# Reading a nanobody interface on BamC

A methionine on a helix of BamC, an outer membrane protein assembly factor from *Kangiella koreensis*, lies among side chains from all three binding loops (CDRs) of the starting nanobody. The structures here, and every verdict on binding, are computed rather than measured.

Target sequence: CSWFSAKDGTEDIDDRYMKSQQDLELQVPPNVKQIEVQDRYRVPEGVIITNRNAKGKALSLDPPQLLLVGGDGVREDSEQSHPTVWVRHQDTPFMNYVSRFMMQKNIPVISSTEKQISSDWISDEDEDIFSQYIGSYNLDGQRHKVTLEIIGQNANEVAVQARNTQSQRLVDDKWVTMNTSKTVASQFLNAFLGFYDTERTKEARERILEEGTINVSLGTNSQGQIALIAERDLIAIWEHLPSVLEDLNLSVSDRDQSAGIYYFNVKEPETGFWAWLWGNDETNAKVDMEPGDYQIHLAATTYGVSMTFKDEEGNLLDSNLVTKIYPEFAASFKSRGK

Starting nanobody: QVQLVESGGGLVQAGGSLRLSCAASGFTFSNYIMAWFRRAPGKEREFVAAISFSGKTTFYTDSVKGRFTISRDHAKNTVSLQMNSLRPEDTAVYYCAADSYYWIYDTPSRYDYWGQGTRVTVSA

The predicted pose of the binder on its target:
Amino acid sequence: CSWFSAKDGTEDIDDRYMKSQQDLELQVPPNVKQIEVQDRYRVPEGVIITNRNAKGKALSLDPPQLLLVGGDGVREDSEQSHPTVWVRHQDTPFMNYVSRFMMQKNIPVISSTEKQISSDWISDEDEDIFSQYIGSYNLDGQRHKVTLEIIGQNANEVAVQARNTQSQRLVDDKWVTMNTSKTVASQFLNAFLGFYDTERTKEARERILEEGTINVSLGTNSQGQIALIAERDLIAIWEHLPSVLEDLNLSVSDRDQSAGIYYFNVKEPETGFWAWLWGNDETNAKVDMEPGDYQIHLAATTYGVSMTFKDEEGNLLDSNLVTKIYPEFAASFKSRGK
Amino acid sequence: QVQLVESGGGLVQAGGSLRLSCAASGFTFSNYIMAWFRRAPGKEREFVAAISFSGKTTFYTDSVKGRFTISRDHAKNTVSLQMNSLRPEDTAVYYCAADSYYWIYDTPSRYDYWGQGTRVTVSA
């Protein structure tokens, strides 16, 4: 997904699935993770861009192809028997995105409920779904049925599971049953996740253009802790927060979208005549906070999104401090988070 | 000029069947998602069924699943809605619609072209 290369710094180490035909003993190390996105020290895994001489041997894929869990707001659930990810999502109904994906890709549908959509046969005549988003996977002579199902949800996350329910390959003009595959399920799930990310990004940009300002007030989160309350949806606040931090001369040091956490740094102030002379005091933090590392925890609420501030160790900041920094954050949000 | 012309509406007893048809002209039919919407007296238009470019993908509103079938015929440039096991609450004006570029199939404002509608009345 091209989204991986849009991160600041955009240095992707290995964003793409390493998938090739057989006969290659080399495993892609961690790479496994295009995903990175549990912990946010790491640049997201990049796409390996082949040149003409990079046509290497196929990798061995004895174990199922791992999910690409490198996007913001997506985390793998490895405890499930089928490929499963938790996706940050506030809006209902989530299944509208699954059905739109099916419509966009002309995937034949046998059944559709509020929690599950099951396909009819997908074959090599149903172009693009696997090759466009997951590399060189080849459906040649194969057809598969897949199901996407919501298997869990909470206030801000939905667990989406993919199952490959039937598979066949063409032998002498007859379809012969073959084993189902976690790899096929993972590839299908990854294609959907690419679609979902694209659509949510477009919706967030459209809302920003339509809504104008973001109103922020002091309040409490669902646990009764002091928080800033933004009157917009979670995705919009997530997308604006880096710009707000930048407006205040605060540095984003990491983020974890599946947990809803931004990490940021308040740098030591530069003071004195020389700082004034060279203009360095204009880069000092615009909020009255002690230098150090901090966290902002985002969660959906009845009234919008709560932003709870914590120190490096995850301890709640004092209410007097939050009240003191609130006006600068509110002003930056109100200017549409430049 | 683009035209969508619905036919097949009428009065039917509950439990009966009707087949609606929509003849399309003035555009490349195979490039369009086709849908049926309906408007009951005093209500907003609501989504009924949609079908993809190829005809392989269909979606239905919950209240009609299992009873209605949308289909399309590229040779005749028509989309059809087979309505079985009709209920009084299916009484509405049914509209055919076409959209070339959006996959948001359940939202009326996304559709480029609309027919004038055909009335379906289901008596108790």
């Amino acid at each position: 997904c091209s989204w991986f290369s849009a991160k600041d710094g955009t240095e992707d180490i290995d964003d793409r699935y390493m998938k090739s035909q057989q006969d290659l003993e080399l495993q892609v190390p961690p790479n496994v993770k295009q995903i990175e996105v549990q912990d946010r020290y790491r640049v997201p895994e990049g796409v390996i861009i082949t040149n003409r001489n990079a046509k290497g041997k196929a990798l061995s894929l004895d174990p199922p192809q791992l999910l690409l869990v490198g996007g913001d707001g997506v985390r793998e659930d490895s405890e499930q028997s089928h490929p499963t990810v938790w996706v940050r999502h506030q809006d209902t109904p989530f299944m509208n995105y699954v059905s739109r994906f099916m419509m966009q890709k002309n995937i034949p549908v046998i059944s559709s409920t509020e929690k599950q959509i099951s396909s009819d046969w997908i074959s090599d005549e149903d172009e693009d779904i696997f090759s466009q988003y997951i590399g060189s996977y080849n459906l040649d002579g194969q057809r598969h049925k897949v199901t996407l199902e919501i298997i869990g949800q909470n206030a801000n996350e939905v667990a989406v599971q993919a199952r490959n329910t039937q598979s066949q390959r063409l032998v002498d003009d007859k379809w012969v049953t073959m084993n189902t595959s976690k790899t096929v399920a993972s590839q299908f799930l990854n294609a959907f996740l690419g679609f979902y990310d694209t659509e949510r990004t477009k919706e967030a940009r459209e809302r920003i253009l339509e809504e104008g300002t973001i109103n922020v007030s002091l309040g409490t989160n669902s646990q009764g802790q002091i928080a800033l309350i933004a009157e917009r949806d979670l995705i919009a606040i997530w997308e604006h927060l880096p710009s707000v931090l930048e407006d205040l001369n605060l540095s984003v040091s990491d983020r974890d979208q599946s947990a809803g956490i931004y990490y940021f740094n308040v740098k030591e102030p530069e003071t004195g005549f020389w700082a004034w002379l060279w203009g360095n005091d204009e880069t000092n933090a615009k909020v009255d906070m002690e230098p150090g590392d901090y966290q902002i925890h985002l969660a959906a609420t009845t009234y919008g999104v709560s932003m709870t501030f914590k120190d490096e160790e995850g301890n709640l900041l004092d209410s007097n401090l939050v009240t003191k920094i609130y006006p600068e954050f509110a002003a930056s949000f109100k200017s549409r988070g430049k | 000029q683009v035209q969508l012309v619905e036919s097949g509406g009428g009065l039917v007893q509950a439990g009966g069947s009707l087949r609606l048809s929509c003849a399309a002209s003035g555009f490349t039919f195979s490039n369009y998602i086709m849908a049926w919407f309906r408007r009951a007296p005093g209500k907003e238009r609501e989504f009924v069924a949609a079908i993809s470019f190829s005809g392989k993908t269909t979606f239905y509103t919950d209240s009609v699943k299992g009873r209605f079938t949308i289909s399309r015929d590229h040779a005749k440039n028509t989309v059809s809605l087979q309505m079985n096991s009709l209920r009084p609450e299916d009484t509405a004006v049914y509209y055919c619609a076409a959209d070339s570029y959006y996959w948001i199939y359940d939202t009326p404002s996304r559709y480029d072209y609309w027919g004038q509608g055909t009335r379906v009345t289901v008596s108790a």

Numbering is sequential along each chain. Every substitution is in the binder, and each variant is compared with the baseline, the best design so far.

## Ser54Tyr + Tyr105Met

Q: What does Ser54Tyr + Tyr105Met do?

A: The predicted effect is strongly negative. In the baseline, Ser54 in CDR2 grazes target Asn106, while Tyr105 in CDR3 lies against target Ser99, Arg100 and Met103, hydrogen-bonding to the serine. The variant cannot be placed reliably, and neither substitution is isolated.

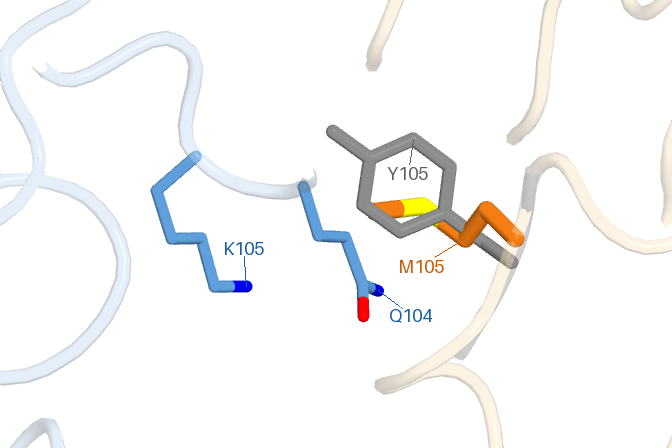
Tyr105Met near target Gln104 and Lys105, with the old side chain overlaid in gray, the new in orange and the target in blue. Dashes in these pictures mark polar contacts in a single prediction; the text goes by what most predictions agree on, which may be fewer bonds.

## Thr57Leu + Tyr105Met

Q: How does Thr57Leu + Tyr105Met fare?

A: It is a much poorer predicted binder. Thr57 in CDR2 touches target Met102, Met103 and Ile107, and makes a hydrogen bond to the Ile107 backbone. Leucine has no hydroxyl, but losing the ring at binder position 105 could equally explain the uncertain placement.

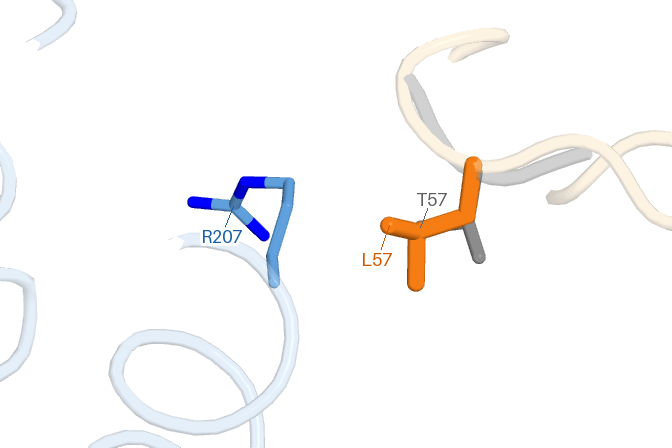
Thr57Leu, overlaid near target Arg207.

## Trp103Tyr + Tyr105Phe

Q: What follows from Trp103Tyr + Tyr105Phe in CDR3?

A: The pair is expected to enhance affinity and becomes the baseline. Tyr103 keeps tryptophan's contacts with target Met103 and Gln104, adds Arg100 and Phe195, and hydrogen-bonds to Glu199. Binder Phe105 keeps its neighbors but loses the hydrogen bond to target Ser99. Tyrosine's new contacts may explain the gain, though the substitutions come together.

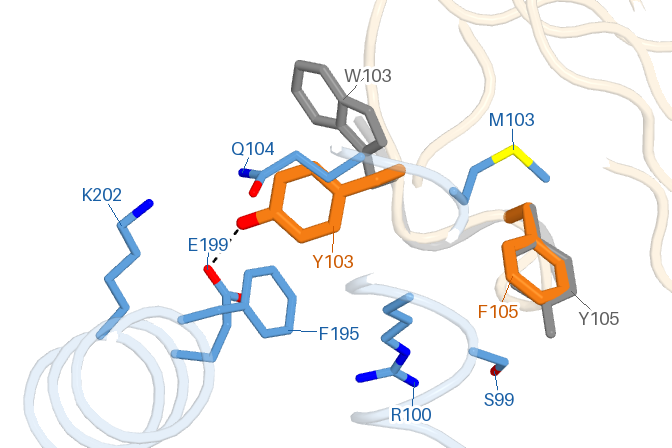
Trp103Tyr + Tyr105Phe with target Ser99, Arg100, Met103, Gln104, Phe195 and Glu199.

## Ala50Ser + Tyr103Trp

Q: How does Ala50Ser + Tyr103Trp compare?

A: It is a far poorer predicted binder, with no dependable orientation. Serine adds polarity where Ala50 in CDR2 brushes target Met103, and tryptophan lacks tyrosine's hydroxyl for bonding to target Glu199. Either could matter.

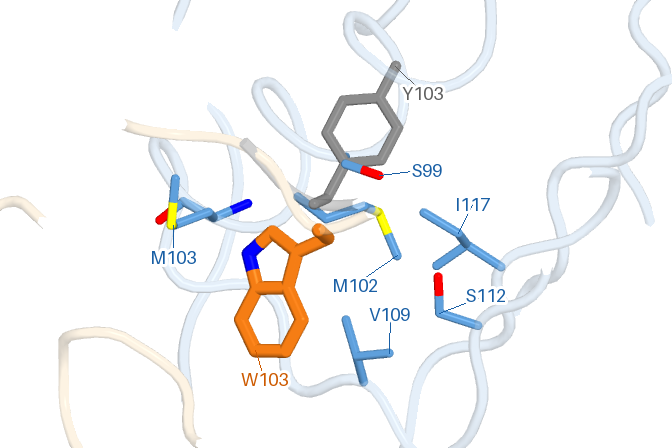
Tyr103Trp, overlaid near target Ser99, Met102, Met103 and Val109.

## Thr57Ser

Q: What happens when Thr57Ser removes a methyl group?

A: Affinity is expected to fall sharply. Thr57 rests against target Met103 and Ile107 and bonds to the latter's backbone, whereas the variant has no reliable placement. Since serine keeps the hydroxyl, the methyl probably supplies packing or orients that bond.

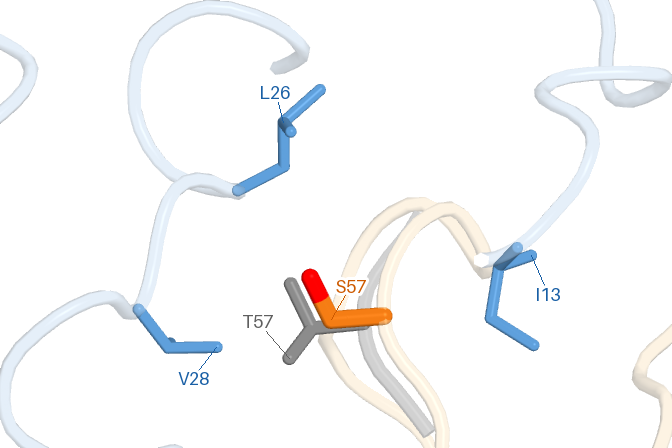
Thr57Ser, overlaid near target Ile13, Leu26 and Val28.

## Tyr103Trp + Arg110His

Q: What is the effect of Tyr103Trp + Arg110His?

A: The predicted effect is strongly negative. The pair replaces the tyrosine bonded to target Glu199 and a CDR3 arginine lightly touching target Glu206. The resulting complex is too uncertain to interpret.

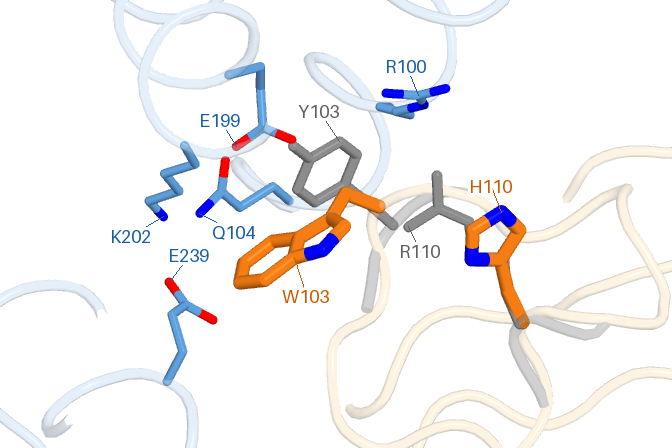
Tyr103Trp + Arg110His, overlaid near target Arg100, Gln104, Glu199 and Lys202.

## Ser100Arg + Tyr103Trp

Q: Where does Ser100Arg + Tyr103Trp rank?

A: It is a much poorer predicted binder, again without a settled position. Ser100 in CDR3 has no stable target contact to lose. Each variant restoring Trp103 fares badly, which suggests a preference for tyrosine, although each carries another substitution.

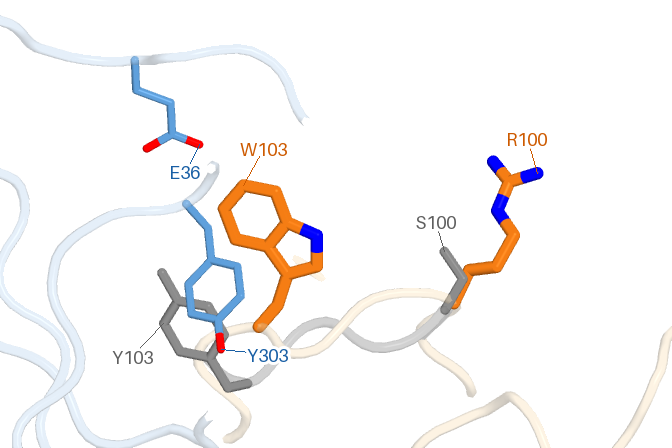
Ser100Arg + Tyr103Trp, overlaid near target Glu36 and Tyr303.

## Phe53Trp + Lys56Arg + Tyr102Gly

Q: What does Phe53Trp + Lys56Arg + Tyr102Gly do across CDR2 and CDR3?

A: It gives a far better predicted binder and the new baseline. Trp53 meets target Asn106, as phenylalanine does. Arg56 keeps lysine's salt bridge to target Asp126 and adds one to Asp128, as suits its broad charged group. Gly102 skims target Met103, replacing a tyrosine without stable contacts. The binder also shifts, so no single substitution can take the credit.

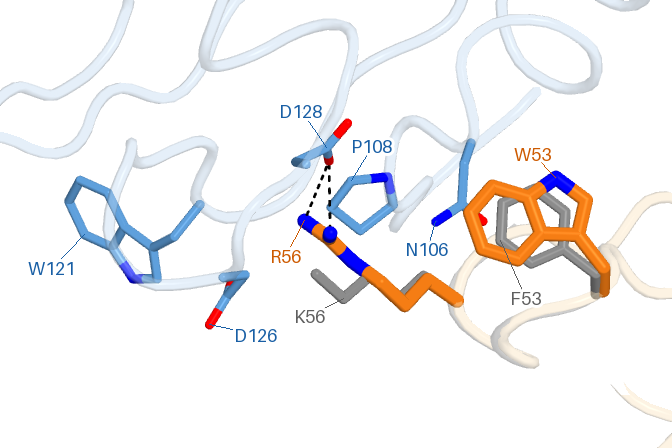
Phe53Trp + Lys56Arg, overlaid near target Asn106, Pro108, Asp126 and Asp128.

## Phe105Val

Q: How does Phe105Val, a smaller hydrophobic residue, fare?

A: It is expected to reduce affinity greatly. The Phe105 ring covers target Ser99, Arg100 and Met103, and without it no trustworthy arrangement emerges. Valine is probably too short to span that surface.

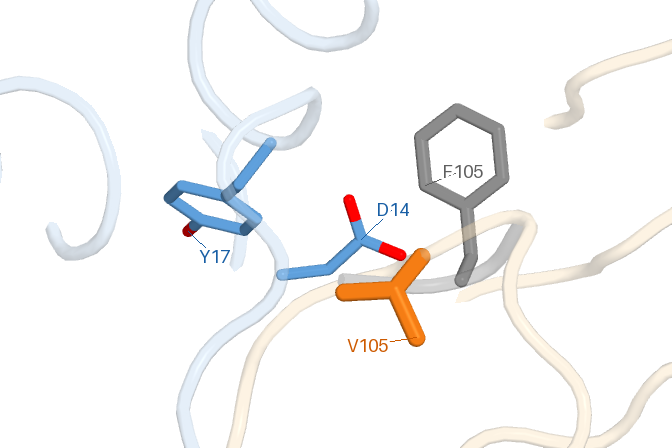
Phe105Val, overlaid near target Asp14 and Tyr17.

## Tyr103His

Q: What comes of changing rings with Tyr103His?

A: The predicted effect is large and negative. Tyr103 contacts target Met103, Gln104 and Phe195 and hydrogen-bonds to Glu199 and Lys202. Histidine holds no stable contact, perhaps for lack of reach. The binder moves, and its Ile104 leaves target Arg100.

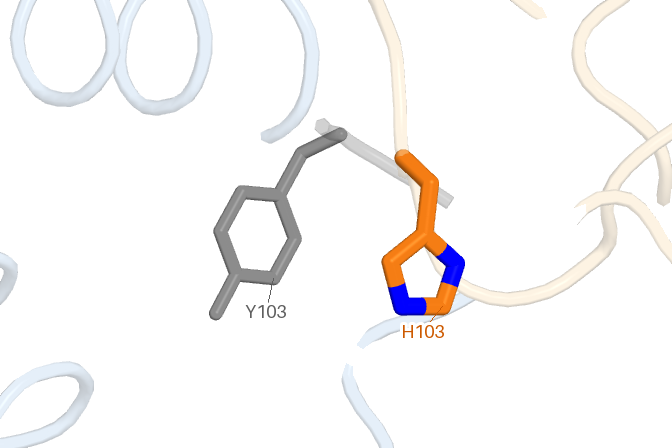
Tyr103His, overlaid with no target residue close enough to draw.

## Ile104Trp

Q: What does Ile104Trp do in CDR3?

A: The predicted effect is positive, and the variant becomes the baseline. Tryptophan keeps isoleucine's contact with target Arg100 and extends to Glu203, plausibly thanks to its broad ring. As the binder shifts, its Ile33 meets target Met103 and its Arg56 bonds to the backbone of target Asn106. Binder Tyr103 loses its hydrogen bonds, so those appear dispensable here.

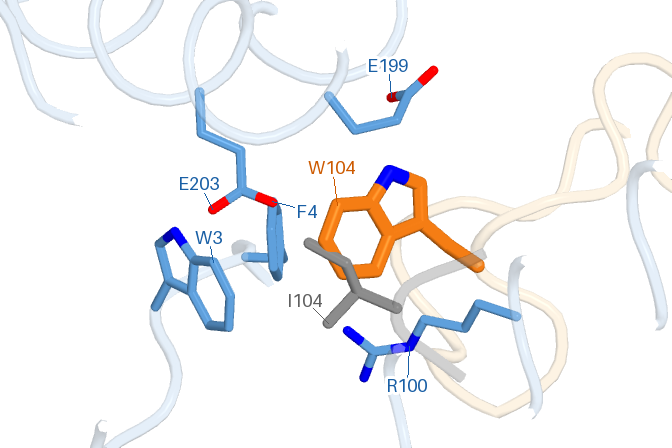
Ile104Trp with target Trp3, Phe4, Arg100, Glu199 and Glu203.

## Arg56Asn

Q: What happens with the neutral, polar substitution Arg56Asn?

A: The variant is a far poorer predicted binder. Arg56 lies along target Asn106 and Pro108 and forms a salt bridge with Asp126. Asparagine is shorter and uncharged, which may explain why no reliable complex emerges.

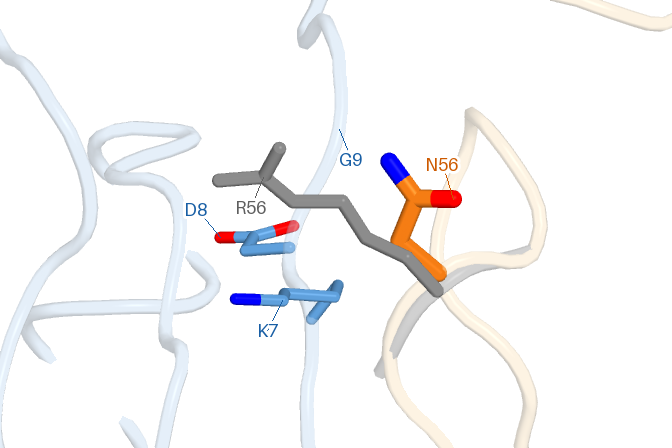
Arg56Asn, overlaid near target Lys7, Asp8 and Gly9.

## Tyr101Glu + Tyr111Leu

Q: How does Tyr101Glu + Tyr111Leu in CDR3 compare?

A: It is expected to reduce affinity markedly, and its placement is uncertain. Tyr101 touches target Gln22 and hydrogen-bonds to Glu199, which a glutamate might repel. Binder Tyr111 has no stable target contact but could support the loop.

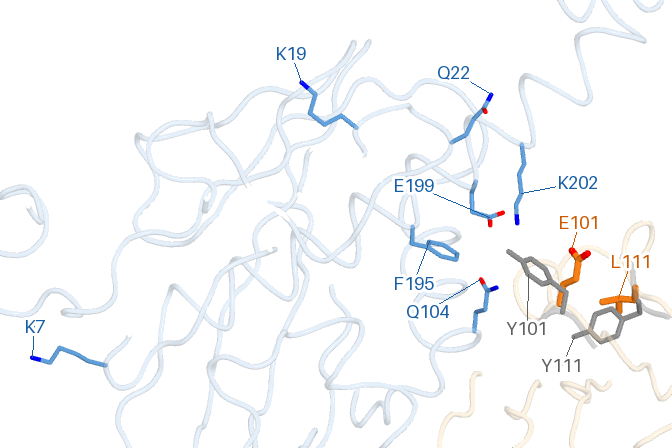
Tyr101Glu + Tyr111Leu with target Gln22, Gln104, Phe195 and Glu199.

## Arg56Leu

Q: What does the hydrophobic substitution Arg56Leu do?

A: Its predicted effect is strongly negative. Leucine still touches target Asn106 but loses the backbone hydrogen bond, the Pro108 contact and the Asp126 salt bridge, and the binder shifts. As with asparagine, missing charge and reach are likely causes.

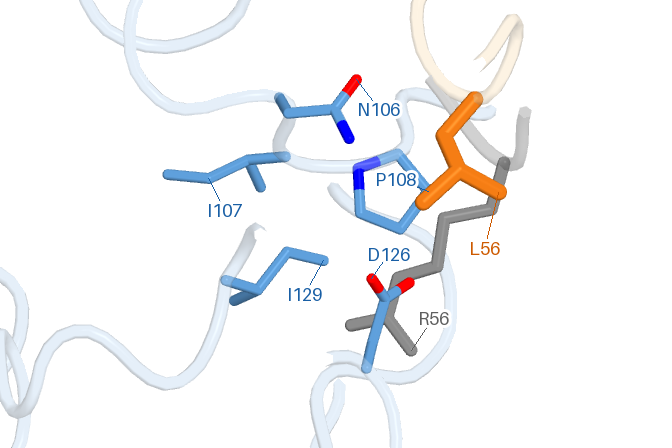
Arg56Leu with target Asn106, Ile107, Pro108 and Asp126.

## The resulting design

The best predicted binder, far ahead of the start, carries Phe53Trp + Lys56Arg + Tyr102Gly + Trp103Tyr + Ile104Trp + Tyr105Phe.

Final sequence: QVQLVESGGGLVQAGGSLRLSCAASGFTFSNYIMAWFRRAPGKEREFVAAISWSGRTTFYTDSVKGRFTISRDHAKNTVSLQMNSLRPEDTAVYYCAADSYGYWFDTPSRYDYWGQGTRVTVSA

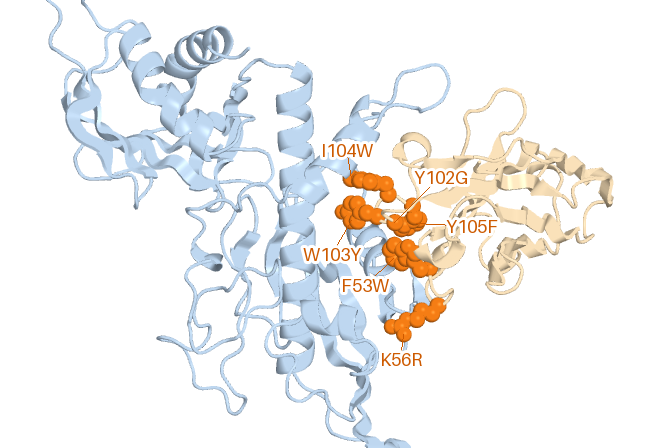
The final complex, with the target pale blue, the binder pale orange and the substituted side chains as orange spheres.

## What BamC wants from a binder

The predictions favor surrounding target Met103 with binder Ile33, Thr57, Phe59 and Phe105. In CDR2, they favor threonine at 57 against target Ile107 and a long, positive side chain at 56 facing target Asp126, with binder Ser52, Trp53 and Ser54 around target Asn106.

In CDR3, they favor aromatic rings: Tyr101 and Tyr103 beside target Glu199, and Trp104 and Phe105 against target Arg100. Binder Asp106 and Arg110 add modelled salt bridges to target Arg100 and Glu206, respectively.

They disfavor neutral replacements at binder position 56, serine at 57, histidine at 103 and valine at 105. Methionine at 105, tryptophan at 103 and glutamate at 101 also look unfavorable, though that evidence comes only from combined substitutions.